Mutating a nanobody against a Paenibacillus N-acetyltransferase

The target is an N-acetyltransferase from Paenibacillus, or possibly one domain of it: MNIRLMEERDQDSMIELWLRGSEQAHHFIPMEYWSSKQSEMKNVYLPMSESYVLEIDGHIRGFISIVGSYLAALFIDPEYQSQGYGRKLLDHIKSRQERLELKVYKANEQAVQFYSRHGFKVQQEMLDPDTRQPEYLMEWTKSK

The starting nanobody, numbered sequentially like the target, is: EVQLVESGGGLVQAGGSLRLSCVASGITLSNRFVAWYRQPPGNERDWVATIANDKTLYADSVKGRFTVSRDNAKNTLYLQMNSLEPEDTATYYCWDFRLNIWGQGTLVTVSS

Computed backbone of the complex, before any changes:
């Protein structure tokens, strides 16, 4: 298991994992929405992010992306979930940050519970204008 | 309430220049992932330029001609457009990644 900075050659694998992860975690949103975002994910979001990949046996099985203090993405290969890899990626970023914030769909109960267990607190509920789904704005601050 | 308001569009001859502004209210633009998009008449929105922290990225069609910048004191995103071509004719929108919000747009028309 290795956590390293994203390289350009990783982008296609990361997008495939992001799509599979979104299918699993965001079933309340049509997959057509996520598919329509692929080009922007590859050409805009990933290049502008600071991203780390979790690599197992030469394959990308997870990644985390931040933009400043905003946690833009955290995805683990569905077949590799519940093995502590999400925590490992998150801890990697927490060591570099004083504060993190994120949005998570309210209906994604697993992700809400995950972030709550890892020190994030709900600050606000809002509506995602694209999907019309409720979201939580959550925040973590490095303590003492 | 959060708003993004674009301005600075207009009619310009090919080879000319324009500077677009996007003023934010309800959020602070510093350290945010913000971008310019454009929608040519009868076409889909196309990505133009992005700024996040100190990093900028441009679509190939505008590299070397357009510059995105941010004035944190004025809470304003800029797009400096030089060497304009008729194919740059579009409604230009600013966009905030974190909240996924768009401005109402400003029309740029480049005459040949």
């Amino acid at each position: 298991m290795n956590i390293r900075l994203m390289e350009e050659r990783d982008q296609d694998s990361m997008i495939e994992l992001w799509l599979r992860g979104s299918e699993q975690a965001h079933h309340f949103i049509p997959m057509e929405y996520w598919s329509s975002k692929q080009s922007e994910m590859k050409n805009v979001y990933l290049p502008m992010s600071e991203s780390y990949v979790l690599e197992i046996d030469g394959h990308i099985r997870g990644f985390i992306s931040i933009v400043g203090s905003y946690l833009a993405a955290l995805f683990i290969d569905p077949e590799y979930q519940s093995q502590g890899y999400g925590r490992k990626l998150l801890d990697h970023i927490k060591s570099r940050q004083e504060r993190l914030e994120l949005k998570v769909y309210k209906a994604n109960e697993q992700a809400v519970q995950f972030y709550s267990r890892h020190g994030f607190k709900v600050q606000q509920e809002m509506l995602d204008p694209d999907t019309r789904q409720p979201e939580y704005l959550m925040e973590w601050t490095k303590s003492k | 309430e959060v708003q993004l308001v674009e301005s600075g569009g207009g009619l310009v001859q090919a080879g000319g220049s324009l500077r677009l502004s996007c003023v934010a209210s309800g959020i602070t633009l510093s350290n945010r992932f913000v971008a310019w998009y454009r929608q040519p008449p009868g076409n889909e929105r196309d990505w133009v330029a992005t700024i996040a922290n100190d990093k900028t990225l441009y679509a190939d069609s505008v590299k070397g001609r357009f510059t995105v910048s941010r004035d944190n004191a004025k809470n304003t995103l800029y797009l400096q457009m030089n060497s304009l071509e008729p194919e740059d004719t579009a409604t230009y929108y600013c966009w905030d990644f974190r909240l996924n919000i768009w401005g109402q747009g400003t029309l740029v028309t480049v005459s040949s």

All structures and outcomes here are computed predictions, and none has been confirmed by experiment.

Trial 1 makes Asn100Phe in the nanobody's CDR3, and computed binding goes down sharply. Asn100 forms a hydrogen bond with target Asp130, which a phenyl ring cannot do. Putting a bulky hydrophobic group beside that carboxylate may be costly, but the mutant has no reliable predicted placement, so its contacts are unknown. The starting design remains the baseline, the best design so far.

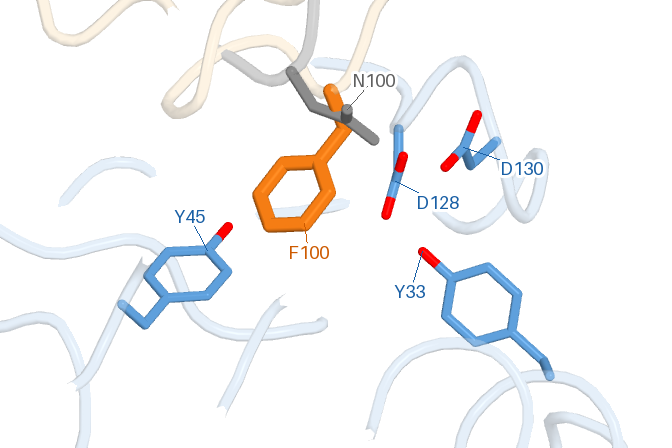
Asn100Phe, with the old side chain in gray, the new one in orange, and target Tyr33, Tyr45, Asp128 and Asp130 in blue. These views use one predicted model apiece and draw its polar contacts as dashes; the discussion ignores those that don't recur across predictions.

Trial 2, Thr56Asp in CDR2, scores about level with the baseline. Threonine only grazes target Met48, and aspartate makes no consistent contact. The position seems peripheral enough to take a negative charge with little consequence. The mutation is not kept.

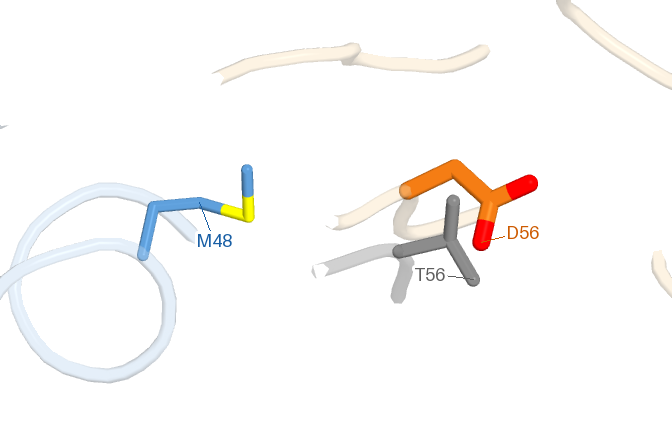
Thr56Asp, shown with target Met48.

Trial 3 introduces Arg98Met in CDR3 and leaves computed binding about the same. Arginine lies against target Tyr70 and Glu101, forms a salt bridge with Glu101, and makes a backbone hydrogen bond to target Lys103. Methionine preserves everything but the salt bridge, which suggests that the positive charge brings little net benefit. Arg98 stays.

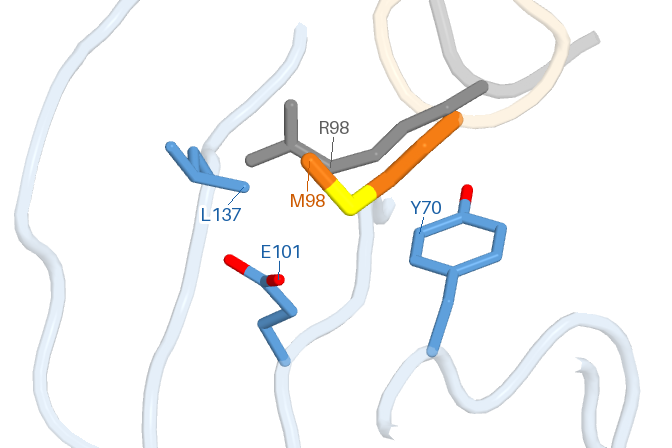
Arg98Met, shown with target Tyr70, Glu101 and Leu137.

Trial 4 makes Ala52His in CDR2, and the design is more likely to bind, by the model. Alanine scarcely reaches target Met48 and Val67. Histidine rests against both and forms a hydrogen bond with the Met48 backbone, while nanobody Phe97 gains contact with Val67. The imidazole ring probably helps by filling spare room and offering a polar atom to the target's main chain. This design becomes the baseline.

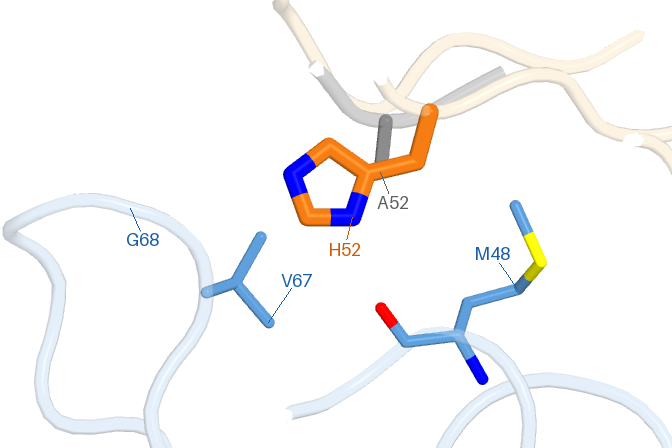
Ala52His, shown with target Met48, Val67 and Gly68.

Trial 5, Phe97Ile in CDR3, scores far below the baseline. The phenyl ring sits against a largely hydrophobic patch formed by target Tyr45, Val67, Tyr70 and Ala72. Isoleucine is also hydrophobic, but it is smaller and branches close to the backbone, so it may fit poorly with the surrounding residues as they are. The predicted complex is too uncertain to check this, and the mutation is dropped.

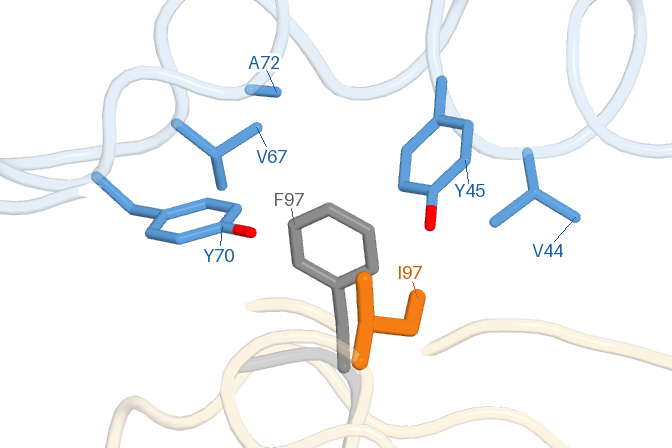
Phe97Ile, shown with target Val44, Tyr45, Val67, Tyr70 and Ala72.

In trial 6, Arg98Lys leaves the design about as likely to bind, by the model. In the current baseline, Arg98 forms its salt bridge with target Glu101 but also lies near the positive charge of target Arg99. Lysine has the same attraction and the same repulsion, and adds a backbone hydrogen bond to target Lys103. The similar balance of charges may explain the similar result. The baseline is unchanged.

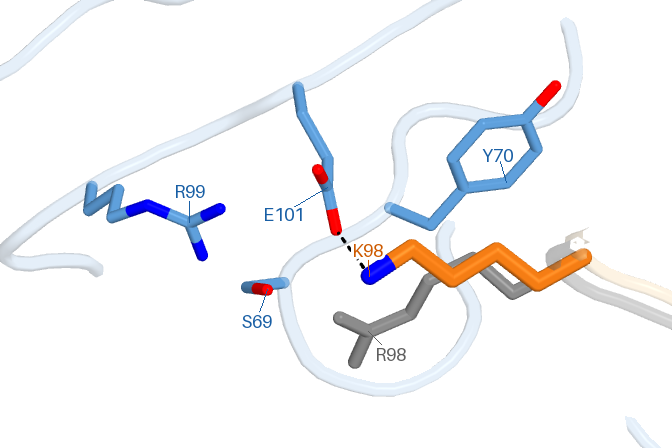
Arg98Lys, shown with target Ser69, Tyr70, Arg99 and Glu101.

Trial 7 puts Lys55Trp into CDR2, and computed binding goes down steeply. Lysine lies along target Met48 and donates a hydrogen bond to the backbone of target Pro47. A flexible chain with an amine at its tip suits that double role, and a broad, rigid indole may not. The model cannot place the mutant with confidence, so the explanation is tentative. Lys55 is retained.

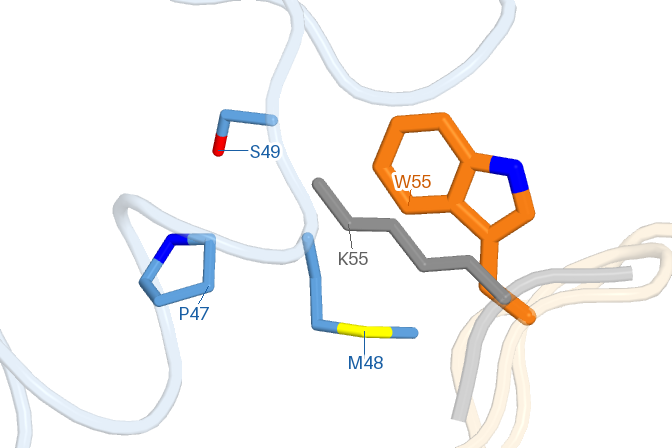
Lys55Trp, shown with target Pro47, Met48 and Ser49.

Trial 8 combines Ser30Arg/Phe33Trp/Arg98Gln and scores below the baseline. In CDR1, position 30 has no stable target contact before or after. Phe33 touches target Val44, Met48 and Val67, whereas tryptophan trades Val44 for Tyr45. In CDR3, Gln98 replaces the salt bridge to target Glu101 with a hydrogen bond, touches target Tyr70 and makes a backbone hydrogen bond to target Lys103. These contacts show no obvious cause for the decline, and no single mutation can be blamed. The combination is discarded.

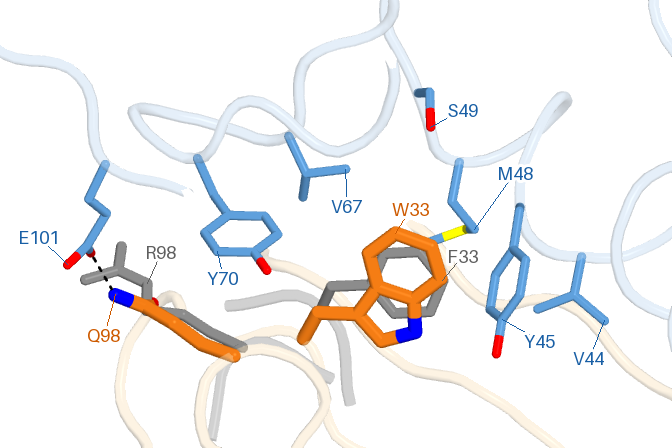
Phe33Trp and Arg98Gln, shown with target residues including Val44, Tyr45, Met48, Val67, Tyr70 and Glu101.

Trial 9 makes His52Val, and the nanobody is less likely to bind, by the model. Valine still touches target Met48 and Val67, but its side chain cannot form the hydrogen bond to the Met48 backbone. Nanobody Phe97 also loses its contact with Val67. Since both alanine and valine fare worse than histidine, a small hydrophobic group seems to miss something that the larger, polar ring supplies. His52 stays.

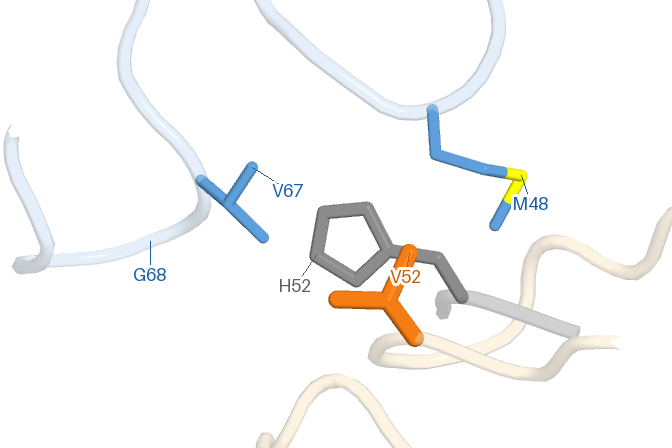
His52Val, shown with target Met48, Val67 and Gly68.

With Asn100Trp in trial 10, computed binding goes down. In this baseline Asn100 only brushes target Lys103, Asp128, Pro129 and Asp130, while tryptophan settles against Pro129 and Asp130. Closer contact is therefore no guarantee of improvement. Together with the phenylalanine result, this suggests that the charged surface around this target loop is a poor home for a large aromatic group. Asn100 is kept.

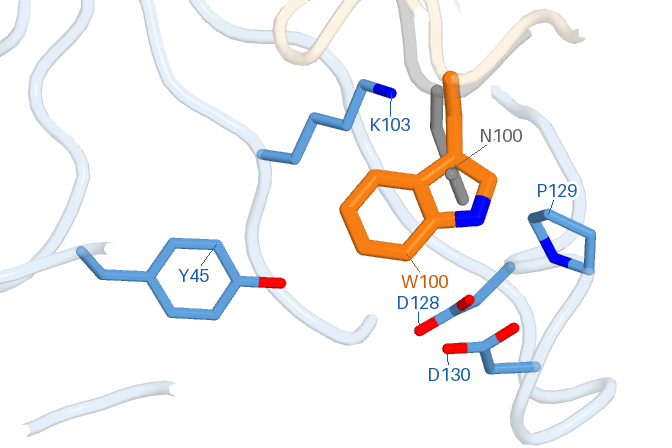
Asn100Trp, shown with target Tyr45, Lys103, Asp128, Pro129 and Asp130.

Trial 11, Leu57Asn in CDR2, scores above the baseline. Leucine makes hydrophobic contact with Pro47 and Met48 in a helical stretch of the target. Asparagine gives that up and forms a hydrogen bond with the backbone of target Asn43. The two side chains are similar in shape, so the gain plausibly comes from matching an amide to an available main-chain group. The baseline now carries Ala52His/Leu57Asn.

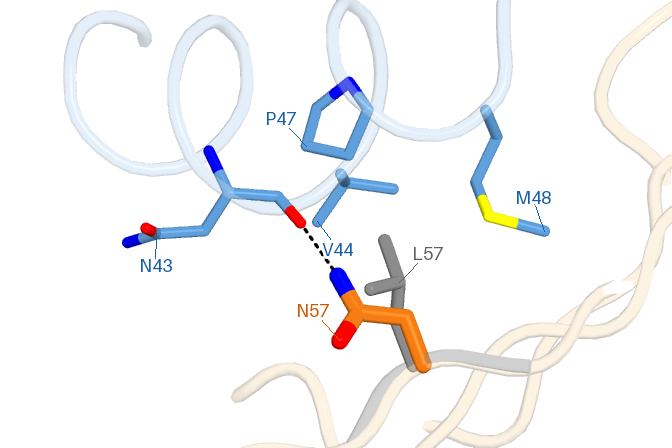
Leu57Asn, shown with target Asn43, Val44, Pro47 and Met48.

Trial 12 tests Phe97Ile on this new baseline, and computed binding again goes far down. Phe97 here contacts target Tyr45, Val67 and Tyr70, while the isoleucine variant yields no dependable arrangement of the complex. Asn57 evidently does not make this substitution tolerable, and the baseline stands.

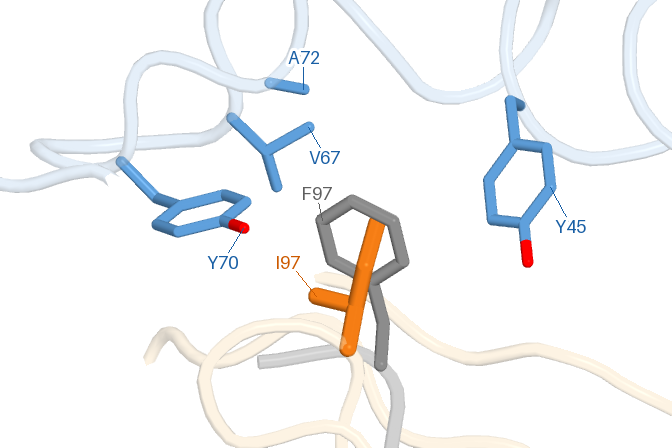
Phe97Ile, shown with target Tyr45, Val67, Tyr70 and Ala72.

In trial 13, Thr50Leu in CDR2 makes the design much less likely to bind, by the model. Both side chains touch target Met48, and the differences appear among their neighbours. Nanobody Trp47 loses contact with target Asn43, and nanobody His52 and Lys55 lose their hydrogen bonds to the target backbone at Met48 and Pro47, respectively. The larger leucine may act as a wedge that holds this face away from the helix. Thr50 remains.

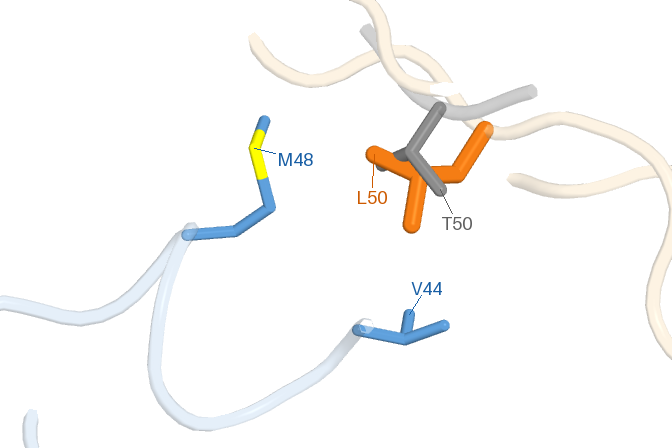
Thr50Leu, shown with target Val44 and Met48.

Trial 14 makes Phe97Leu, which scores below the baseline. Where phenylalanine spans target Tyr45, Val67 and Tyr70, leucine reaches only Tyr70. Nanobody Phe33 also loses target Tyr45, and His52 loses its hydrogen bond to the target backbone. New contacts appear, from nanobody Asn57 to target Met48 and from nanobody Asn100 to target Asp128 and Pro129, but they apparently do not make up for the losses. The mutation is not carried forward.

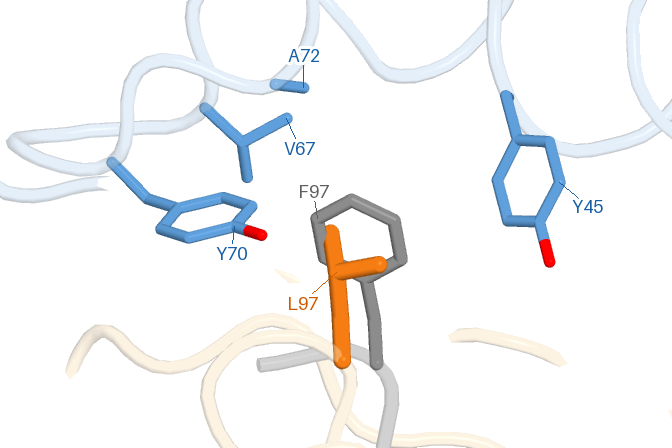
Phe97Leu, shown with target Tyr45, Val67, Tyr70 and Ala72.

Trial 15 combines Ile51Val/Asn57Ser/Phe97Leu, and computed binding goes down by a wide margin. In CDR2, position 51 loses its faint touch on target Met48, and Ser57 rests against Met48 without asparagine's hydrogen bond to target Asn43. Leu97 keeps only Tyr70 of the target patch, though it adds a backbone hydrogen bond to target Lys103. Nanobody Phe33 and His52 suffer the same losses as in trial 14, and nanobody Trp47 parts from Asn43. The drop exceeds that of Phe97Leu alone, so one or both CDR2 mutations probably add to it. None is kept.

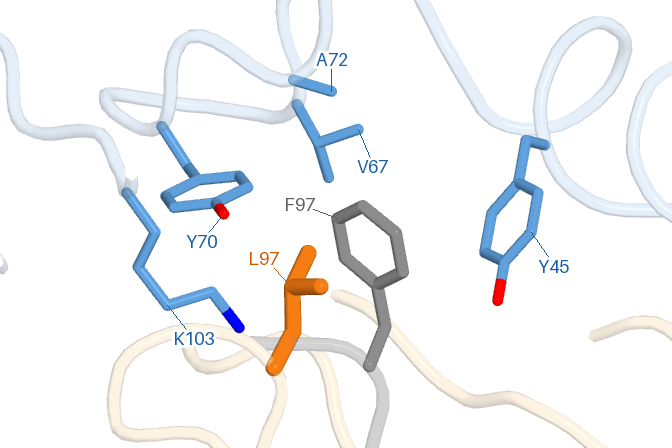
Phe97Leu from the combined mutant, shown with target Tyr45, Val67, Tyr70, Ala72 and Lys103.

Trial 16 combines Ile51Met/Phe97Ile/Arg98Gln and scores far above the baseline. Met51, like isoleucine, only skims target Met48. Ile97 keeps target Tyr45, gives up Val67 and Tyr70, and takes over the backbone hydrogen bond to target Lys103 from position 98. Gln98 now covers Tyr70 and forms a hydrogen bond with target Glu101 in place of the salt bridge, with no positive charge beside target Arg99. Elsewhere, nanobody Phe33 gains Tyr70, and nanobody Asn100 touches Lys103 and forms a hydrogen bond with target Asp128. Nanobody His52 loses its hydrogen bond, and nanobody Trp95 loses Tyr45.

Phe97Ile alone scores far below two different baselines, so its effect depends on its companions. One reading is that Ile97 and Gln98 let CDR3 settle differently and redistribute its contacts. No variant isolates that pair or excludes a role for Met51, however, so the credit belongs to the three together. All are kept.

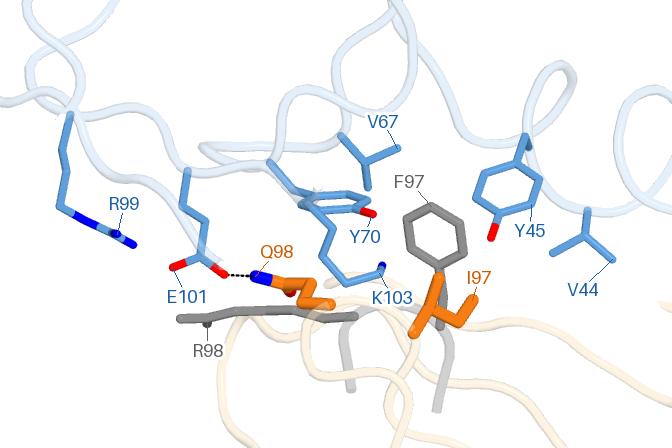
Arg98Gln and Phe97Ile, shown with target Val44, Tyr45, Val67, Tyr70, Arg99, Glu101 and Lys103.

The best design overall carries Ile51Met/Ala52His/Leu57Asn/Phe97Ile/Arg98Gln. By the model, it is far more likely to bind than the starting nanobody, and its interface is predicted with confidence.

Its sequence is: EVQLVESGGGLVQAGGSLRLSCVASGITLSNRFVAWYRQPPGNERDWVATMHNDKTNYADSVKGRFTVSRDNAKNTLYLQMNSLEPEDTATYYCWDIQLNIWGQGTLVTVSS

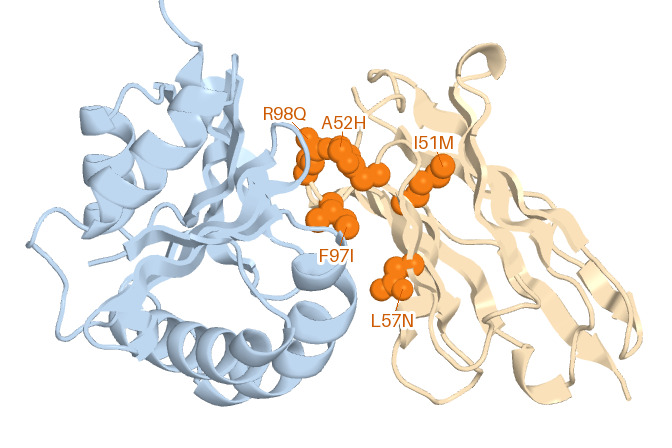
The whole final complex, with the target in pale blue, the nanobody in pale orange, and the side chains that differ from the start as orange spheres.

Against this target, the predictions favor a binder that covers the hydrophobic surface of Val44, Tyr45, Met48, Val67 and Tyr70 and surrounds it with hydrogen bonds. Nanobody Phe33 spans that surface in the final model. In CDR2, the preferred side chains are a small threonine at 50 against target Met48, histidine at 52 against target Val67, and lysine at 55 and asparagine at 57 to bond with the target backbone. The nanobody framework also takes part, although no trial tests it: Tyr37 forms a hydrogen bond with target Glu40, Arg45 pairs with target Asp130, and Trp47 lies against target Asn43 and Val44.

In CDR3, the predictions favor a hydrophobic residue at 97 against target Tyr45, with phenylalanine preferred among single changes and isoleucine favored only alongside Met51 and Gln98. Position 98 reaches target Glu101 in every variant tried, but needs no positive charge. At 100, the small, polar asparagine is preferred, and it ends up bonded to target Asp128 and Glu135.

The changes to avoid, by the model, are large aromatic groups at nanobody positions 55 and 100, the extra bulk of leucine at 50, small hydrophobic residues at 52, and a lone swap of Phe97 for isoleucine or leucine. A mutation that scores poorly alone can still belong to a favored combination.